The hard part of this site is that it asks for two kinds of chemistry at once. The target, a ribosomal protein eL8/eL30/eS12/Gadd45 domain-containing protein from Archaea, presents a greasy patch around Pro80 and Phe81. Close by are charged side chains (Arg25, Lys28, Lys79, Glu71) and stretches of backbone that can take part in hydrogen bonds. A binder has to cover the grease without leaving the charges and backbone unanswered.

The binder is a nanobody. Its residues are numbered straight along the chain, not by an antibody scheme. Structures and binding effects here are all computed; plausible as they look, nothing was measured.

Target sequence: MAEQVSVAELKKVLKGDKVVIGTQRTLKELKRGAVERVFVTANCPASVEADIDHYSRLSGAEKVKLSLPNEELGVICKKPFSISVVSLLKA

Starting nanobody, the first template: QVQLQESGGGLVQAGGSLRLSCAASGNIYRIIGMGWYRQAPGKERELVAGINEDGIPRYADSVKGRFTISRDNAKNTVYLQMNSLKPEDTAVYYCAVDAILRSDPSRLYHYWGQGTQVTVSS

Structure prediction before any mutation:
């Protein structure tokens, strides 16, 4: 229960300048050590989540598992497509 | 700069089919997602369908089973196959593309097409 992030809190985080939307850009930034925190959706594809776990652990980035599905994260980000991964880059 | 070329709209009888295309060209490093919105007169623009970088499609409830979205990554093109068209599908359809540019790989840019009219007569 403690890892649940409210929609309002998530929206606030997502308004920042250092937000990266999408799996491929997030993986690239994780490999560069540039990610402070990465968010994955409840239904993030297993292979994608495994890669995120691997590179988050190596770089020391915080991984947060969201309770909402990727379709809803797409709506929150105001995109026509589903989003499984977003990340917050270091300042 | 990115340019969106929309095509495939027009007039069709109810029950008919149309296929929309939207090709993105220009200074593109990577397309994160593509999709279609539509707007009928006096209504708010609404999501029709989207497809993300992993090829996962998303549809509005009103078009599920009738519309199919697909993308050709080699051509940076998204397609919307619209079958079993109804008068309620009449709207201007807008392509939307989210892309990373070669000139600024740090940002995600959002582009809209100019819109294409789809008219379904009863």
């Amino acid at each position: 229960m403690a890892e649940q992030v409210s929609v309002a809190e998530l929206k606030k985080v997502l308004k920042g300048d250092k937000v990266v939307i999408g799996t491929q850009r997030t993986l690239k930034e994780l490999k560069r050590g540039a990610v402070e925190r990465v968010f994955v959706t409840a239904n993030c594809p297993a292979s994608v989540e495994a890669d995120i776990d691997h590179y988050s652990r190596l770089s020391g980035a915080e991984k947060v598992k969201l309770s909402l599905p990727n379709e809803e994260l797409g709506v929150i980000c105001k995109k026509p497509f589903s989003i499984s991964v977003v990340s917050l880059l270091k300042a | 700069q990115v340019q969106l070329q929309e095509s495939g709209g027009g007039l069709v009888q109810a029950g008919g089919s149309l296929r929309l295309s939207c090709a993105a060209s220009g200074n593109i490093y990577r397309i994160i997602g593509m999709g279609w919105y539509r707007q009928a007169p006096g209504k708010e623009r609404e999501l029709v369908a989207g497809i993300n970088e992993d090829g996962i499609p998303r549809y509005a409830d009103s078009v599920k089973g009738r519309f199919t979205i697909s993308r050709d990554n080699a051509k940076n093109t998204v397609y919307l196959q619209m079958n079993s068209l109804k008068p309620e599908d009449t709207a201007v359809y807008y392509c939307a593309v989210d892309a990373i540019l070669r000139s600024d790989p740090s940002r995600l840019y959002h582009y809209w097409g100019q819109g294409t009219q789809v008219t379904v007569s009863s």

## Round 1: Asn52Ser

Asn52 sits in CDR2. In the template it lay against the target's Phe81, and its side chain hydrogen-bonded to the backbone of the target's Ser82. The change to Ser scored below the template, which was kept. The model could not place the variant reliably, so there are no new contacts to read. Serine is polar too, but smaller, and may not have filled the same space.

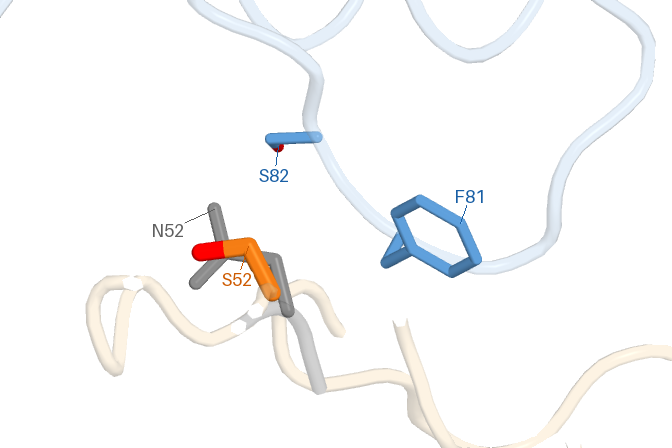
Close-up of Asn52Ser with the target's Phe81 and Ser82; the old side chain is gray, the new one orange and the target blue. Throughout, dashed lines are the polar contacts of just the one model drawn; the discussion ignores those that don't recur across predictions.

## Round 2: Glu53Asp

Glu53, next door in CDR2, touched the target's Gly22 and Gln24 and hydrogen-bonded to the backbone of Thr23. Asp keeps the negative charge on a shorter side chain. By the score it was level with the template, which stayed in place. Asp53 made only light contact with Gln24, while the binder's neighboring Asp54 gained a hydrogen bond to Thr23. That new bond may have offset the lost reach.

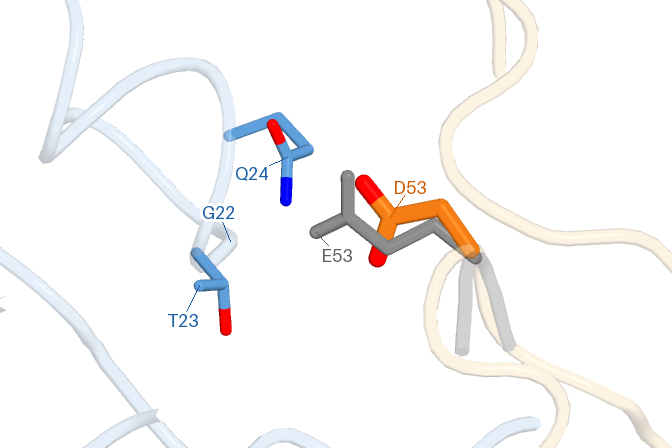
Close-up of Glu53Asp with the target's Gly22, Thr23 and Gln24.

## Round 3: Glu53Ser

Here the same Glu53, with the same contacts to Gly22, Thr23 and Gln24 of the target, became Ser. The modelled interaction got much weaker, and the template was unchanged. No dependable placement came out of the model. Ser is both shorter than Glu and uncharged; since Asp held level, loss of the charge is a reasonable suspect.

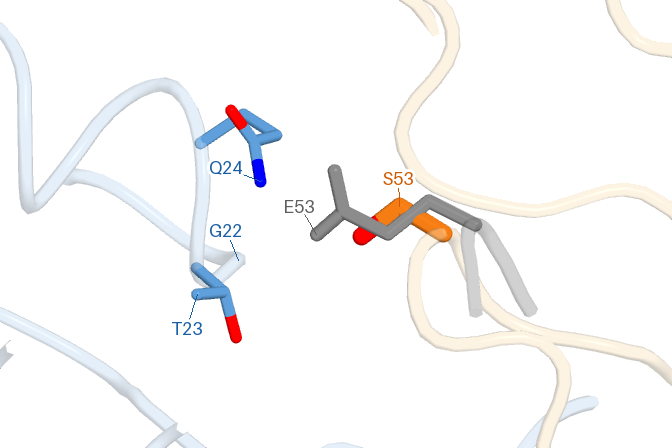
Close-up of Glu53Ser with the target's Gly22, Thr23 and Gln24.

## Round 4: Ile32Trp and Glu53Tyr

Ile32, in CDR1, rested on the target's Phe81. It was changed together with Glu53, whose contacts were those described above. The pair was computed to be strongly unfavorable, so neither change was kept. The interface was not modelled with confidence. Both new side chains are bulky aromatics, and crowding is possible, but the round cannot say which one did the harm.

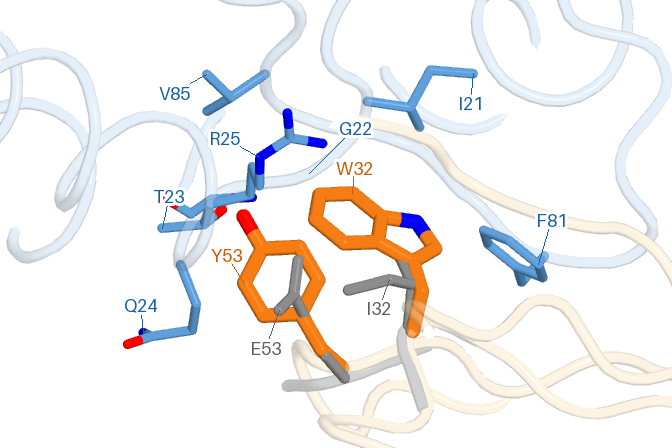
Close-up of Ile32Trp and Glu53Tyr, laid onto the earlier design's pose, with target residues including Gln24, Arg25 and Phe81.

## Round 5: Gly33Arg, Glu53Lys and Asp98Phe

Gly33 in CDR1 only grazed the target's Phe81. Glu53 held the Gly22 to Gln24 stretch. Asp98 in CDR3 touched Lys79 and Phe81 and formed a salt bridge with Lys79. With all three replaced, the design was far inferior by the score, and the template stood. Again the model gave no trustworthy contacts. Together the changes removed two negative charges and added two positive ones, a likely poor match for a site with Arg25, Lys28 and Lys79, though the shares cannot be split.

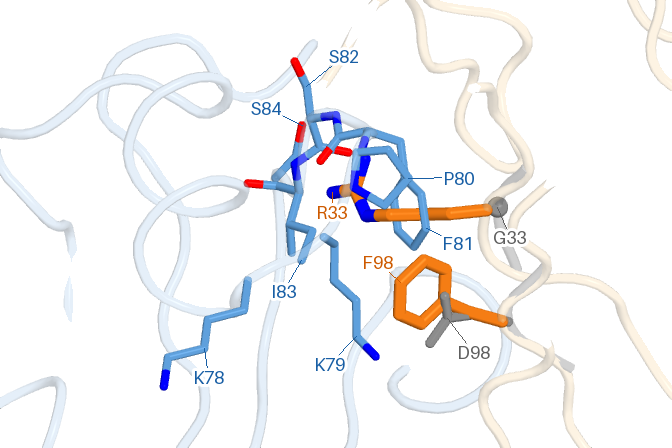
Close-up of Gly33Arg and Asp98Phe, laid onto the earlier design's pose, with target residues including Lys79, Pro80 and Phe81.

## Round 6: Ile51Thr

Ile51, in CDR2, made only slight contact with the target's Phe81. Replacing it with Thr gave a variant that scored below the template, so Ile51 remained. No reliable pose was available for Thr51. Thr is more polar than Ile, which may suit Phe81 less, but so light a contact hardly explains the drop.

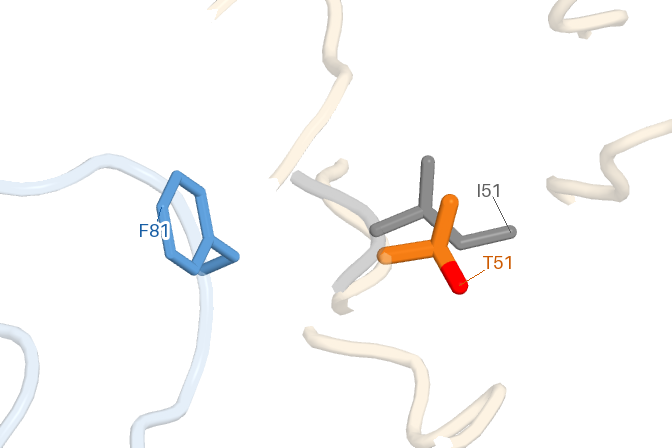
Close-up of Ile51Thr with the target's Phe81.

## Round 7: Tyr29Gln, Arg58Lys and Asp98Tyr

Tyr29 in CDR1 lightly touched the target's Lys28. Arg58 in CDR2 lay against Glu71 and Phe81, with a salt bridge to Glu71 and a hydrogen bond to the backbone of Lys79. Asp98 had its salt bridge to Lys79. The triple change scored about even with the template and was not carried forward. Gln29 still brushed Lys28, Lys58 kept only Phe81, and Tyr98 reached Lys79, Pro80 and Phe81. The binder's Asp54 gained a hydrogen bond to Thr23, while Ser106 lost its backbone hydrogen bond to Arg25 and Leu108 its contact with Ile21. An aromatic Tyr98 on the greasy patch may have made up for the lost salt bridges.

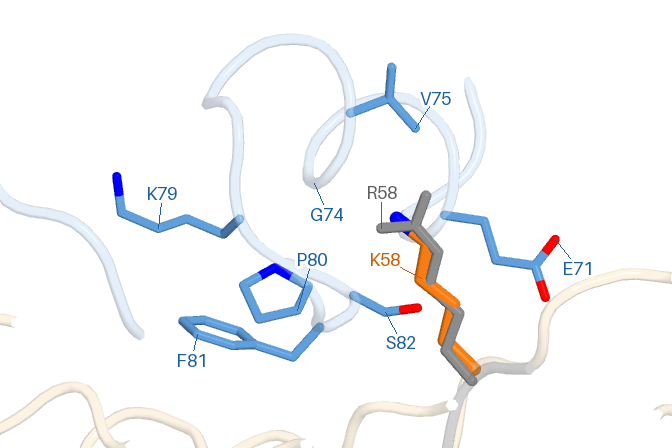
Close-up of Arg58Lys with target residues including Glu71, Lys79 and Phe81.

## Round 8: Arg30Gly, Glu53Ser and Leu108Val

Arg30 in CDR1 touched the target's Gln24, Leu108 in CDR3 touched Ile21, and Glu53 held Gly22, Thr23 and Gln24. Changed together, they gave a design inferior by the score, and the template went on as before. No confident contacts were modelled. Glu53Ser had already done badly alone, so it is a natural suspect; the other two cannot be judged from this round.

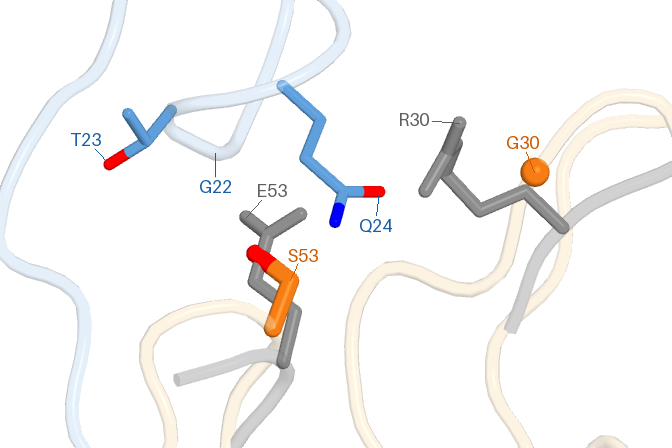
Close-up of Arg30Gly and Glu53Ser with the target's Gly22, Thr23 and Gln24.

## Round 9: Gly50Asp and Arg58Asn

Gly50, in CDR2, skimmed the target's Pro80 and Phe81. Arg58 made the Glu71 salt bridge, the Phe81 contact and the hydrogen bond to the backbone of Lys79. The double change scored far below the template, which was retained. The model offered no secure placement. A charged Asp50 beside greasy residues and the loss of Arg58's positive charge near Glu71 both look unhelpful, but they were not tested apart.

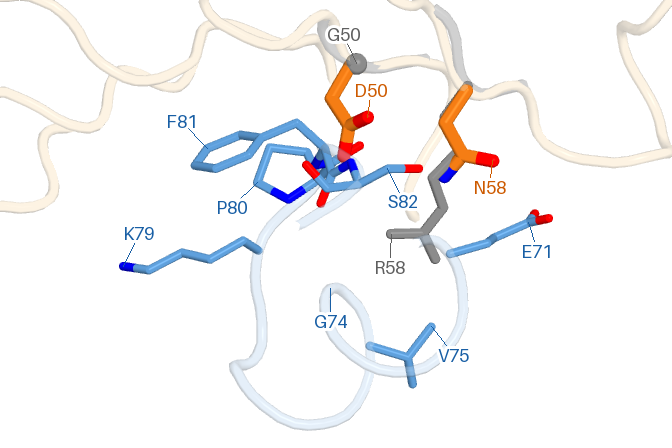
Close-up of Gly50Asp and Arg58Asn, laid onto the earlier design's pose, with target residues including Glu71, Pro80 and Phe81.

## Round 10: Ile100Trp

Ile100, in CDR3, touched only the target's Arg25. With Trp in its place the design scored above the template and became the new one. Trp100 covered Val20 as well as Arg25 and hydrogen-bonded to the backbone of Ile21. Contacts also appeared from Tyr29 to Lys28, Asn52 to Ser82 and Glu53 to Thr23, while Ser106 lost its backbone hydrogen bond to Arg25. The likely reason is that Trp pairs a large greasy surface with a polar group.

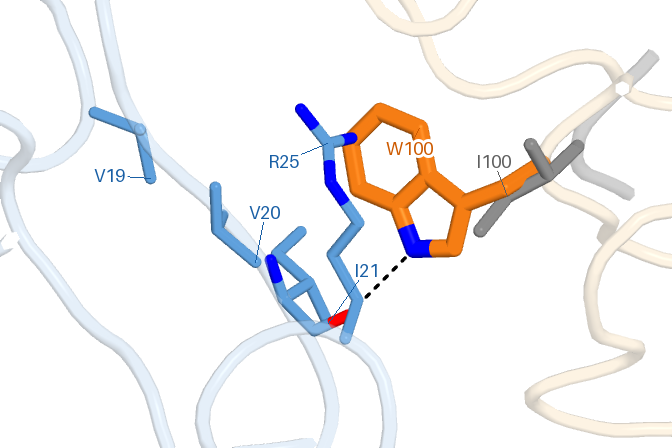
Close-up of Ile100Trp with the target's Val19, Val20, Ile21 and Arg25.

## Round 11: Asp54Tyr and Arg102Glu

In this template Asp54, in CDR2, hydrogen-bonded to the target's Thr23. Arg102, in CDR3, had no steady contact with the target. The modelled interaction got stronger with both changes, and both were carried forward. Tyr54 kept the bond to Thr23 and also lay against Thr23, Pro45, Val48 and Ser84; Glu102 still touched nothing steadily. Glu53 exchanged its hydrogen bond to the backbone of Gln24 for one to Thr23. Tyr54's larger surface may have helped, but Glu102's share is unknown.

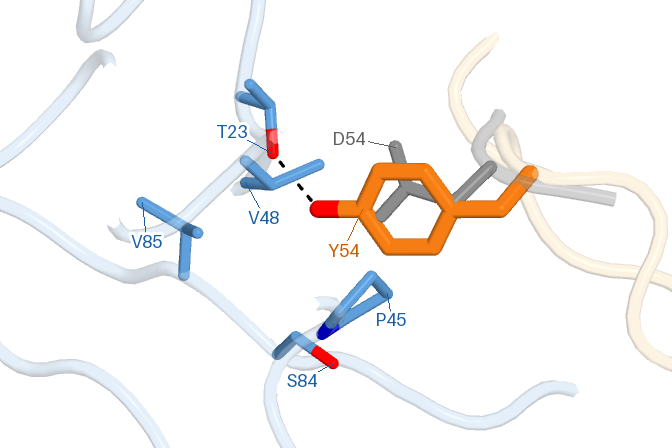
Close-up of Asp54Tyr with target residues including Thr23, Pro45, Val48 and Ser84.

## Round 12: Arg30Ser, Tyr54Asp and Ile56Asp

This round returned position 54 to its original Asp, giving up Tyr54's contacts with Thr23, Pro45, Val48 and Ser84. Arg30 still touched the target's Gln24, and Ile56, in CDR2, had no steady contact. The trio was computed to be favorable against the template and replaced it. The new contacts were light: Ser30 with Gln24 and Arg25, Asp54 with Pro45, Val48 and Ser84, Asp56 with Asn70 and Ser82. Glu53 went back to the backbone of Gln24, losing its bond to Thr23, and Arg58 lost its hydrogen bond to the backbone of Lys79. These contacts do not explain the gain. More negative charge on the binder may suit a site rich in Lys and Arg, but no single change can be credited.

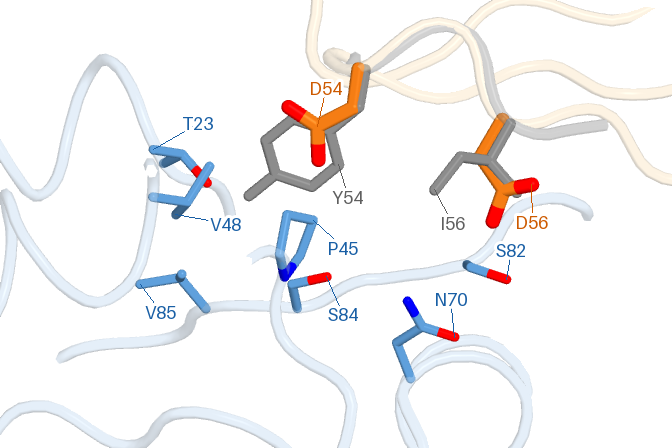
Close-up of Tyr54Asp and Ile56Asp with target residues including Pro45, Val48, Asn70 and Ser82.

## Round 13: Gly50Val

Gly50 still only skimmed the target's Pro80 and Phe81. The Val variant was superior by the score and became the template. Val50 now sat firmly against both residues. Elsewhere, Tyr29 gained a hydrogen bond to Glu29, Glu53 a contact with Gln24, and Trp100 one with Ile21. A small greasy side chain facing a greasy patch is the simplest explanation.

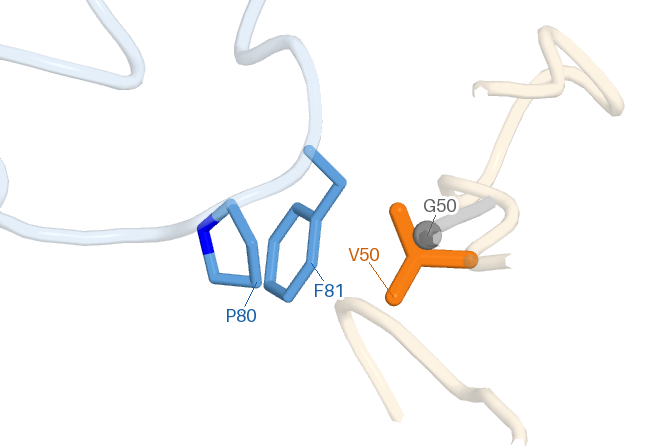
Close-up of Gly50Val with the target's Pro80 and Phe81.

## Round 14: Trp100Val

Trp100 by now covered the target's Val20, Ile21 and Arg25 and hydrogen-bonded to the backbone of Ile21. Cut down to Val, the design scored below the template, and Trp100 stayed. Val100 touched only Arg25. Pro105 and Leu108 picked up contacts with Arg25 and Ile21, but Pro105's backbone hydrogen bond to Arg25, Tyr29's bond to Glu29 and Glu53's contact with Gln24 were lost. Val is probably too small, and it has no polar side-chain group to replace the lost hydrogen bond.

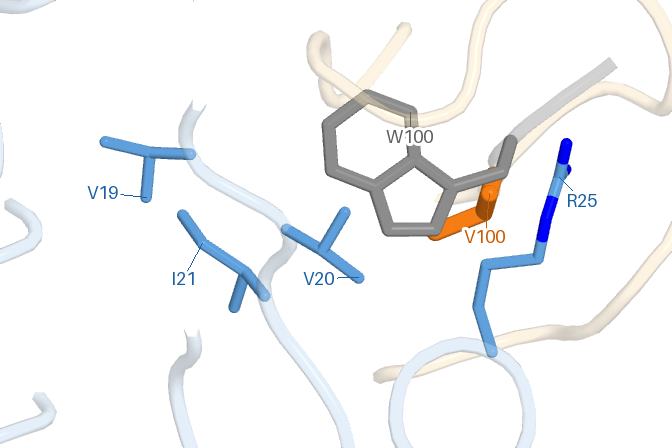
Close-up of Trp100Val with the target's Val19, Val20, Ile21 and Arg25.

## Round 15: Trp100Leu

The same Trp100, with the same contacts to Val20, Ile21 and Arg25, was changed to Leu. The modelled interaction got weaker, so the template held. Leu100 also reached only Arg25. Pro105 gained a contact with Arg25 and Leu108 one with Lys79, while Tyr29 lost its bond to Glu29. Leu is greasy but, like Val, cannot hydrogen-bond through its side chain.

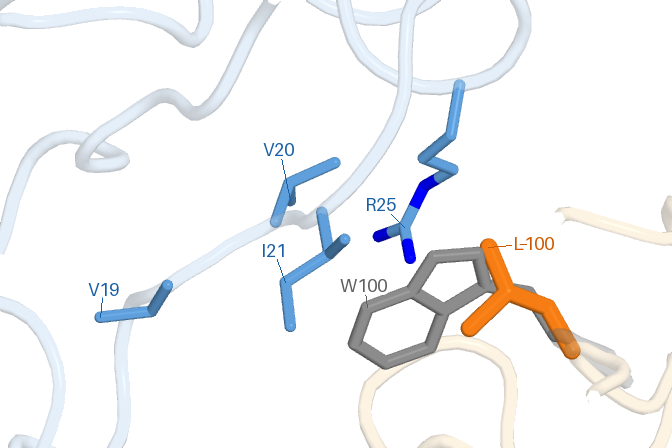
Close-up of Trp100Leu with the target's Val19, Val20, Ile21 and Arg25.

## Round 16: Asn52Tyr

Asn52 touched the target's Phe81 and Ser82 and hydrogen-bonded to the backbone of Ser82. The change to Tyr scored far below the template and was dropped. No confident pose emerged for Tyr52. Its much larger side chain may not fit where Asn does.

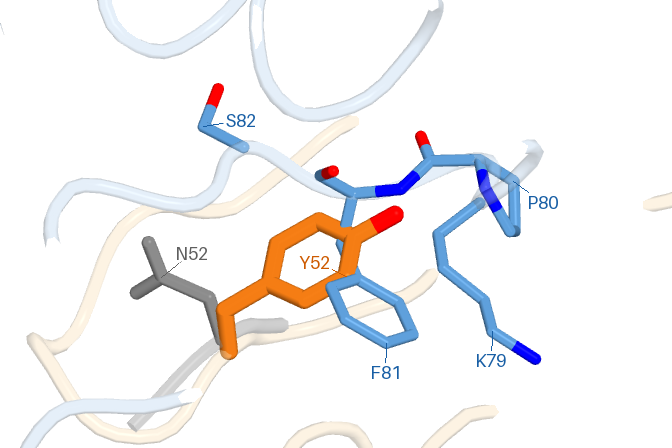
Close-up of Asn52Tyr, laid onto the earlier design's pose, with the target's Lys79, Pro80, Phe81 and Ser82.

## What this target wants from a binder

The best design overall was the template set in round 13, and it scored far above the starting nanobody. It carries Ser30, Val50, Asp56, Trp100 and Glu102, with Asp54 as at the start.

Final sequence: QVQLQESGGGLVQAGGSLRLSCAASGNIYSIIGMGWYRQAPGKERELVAVINEDGDPRYADSVKGRFTISRDNAKNTVYLQMNSLKPEDTAVYYCAVDAWLESDPSRLYHYWGQGTQVTVSS

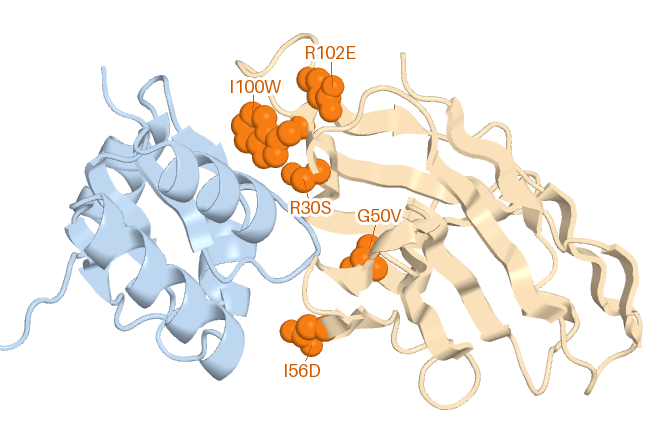
The whole final complex, with the target pale blue, the binder pale orange and the side chains that differ from the start as orange spheres.

The predictions favor a large aromatic at position 100 that can also hydrogen-bond: Trp beat Ile, Val and Leu there, and only Trp reached both Val20 and the backbone of Ile21. At 50, facing Pro80 and Phe81, they favor a small greasy side chain. Val beat Gly, and Asp appeared only in a poor pair.

At 52 they favor Asn, since the smaller Ser and the larger Tyr both lost ground. At 53 they favor an acid: Glu and Asp came out level, Ser fell far behind, and Tyr and Lys failed only in company. Ile51 is worth keeping over Thr, though its contacts do not show why.

Asp98 and Arg58 answer charges on the target, Lys79 and, in the starting design, Glu71. Tyr98 and Lys58 were tolerated together, so neither original residue is proven essential. The benefits of Ser30, Asp56 and Glu102 came in mixed rounds and remain unassigned, and position 54 was Tyr in one improved design and Asp in the next.

What to avoid, by the same predictions, is trimming Trp100, resizing Asn52 or taking the acid away from 53. Adding positive charge near Arg25, Lys28 and Lys79 also looks risky, though that was seen only in a combined change.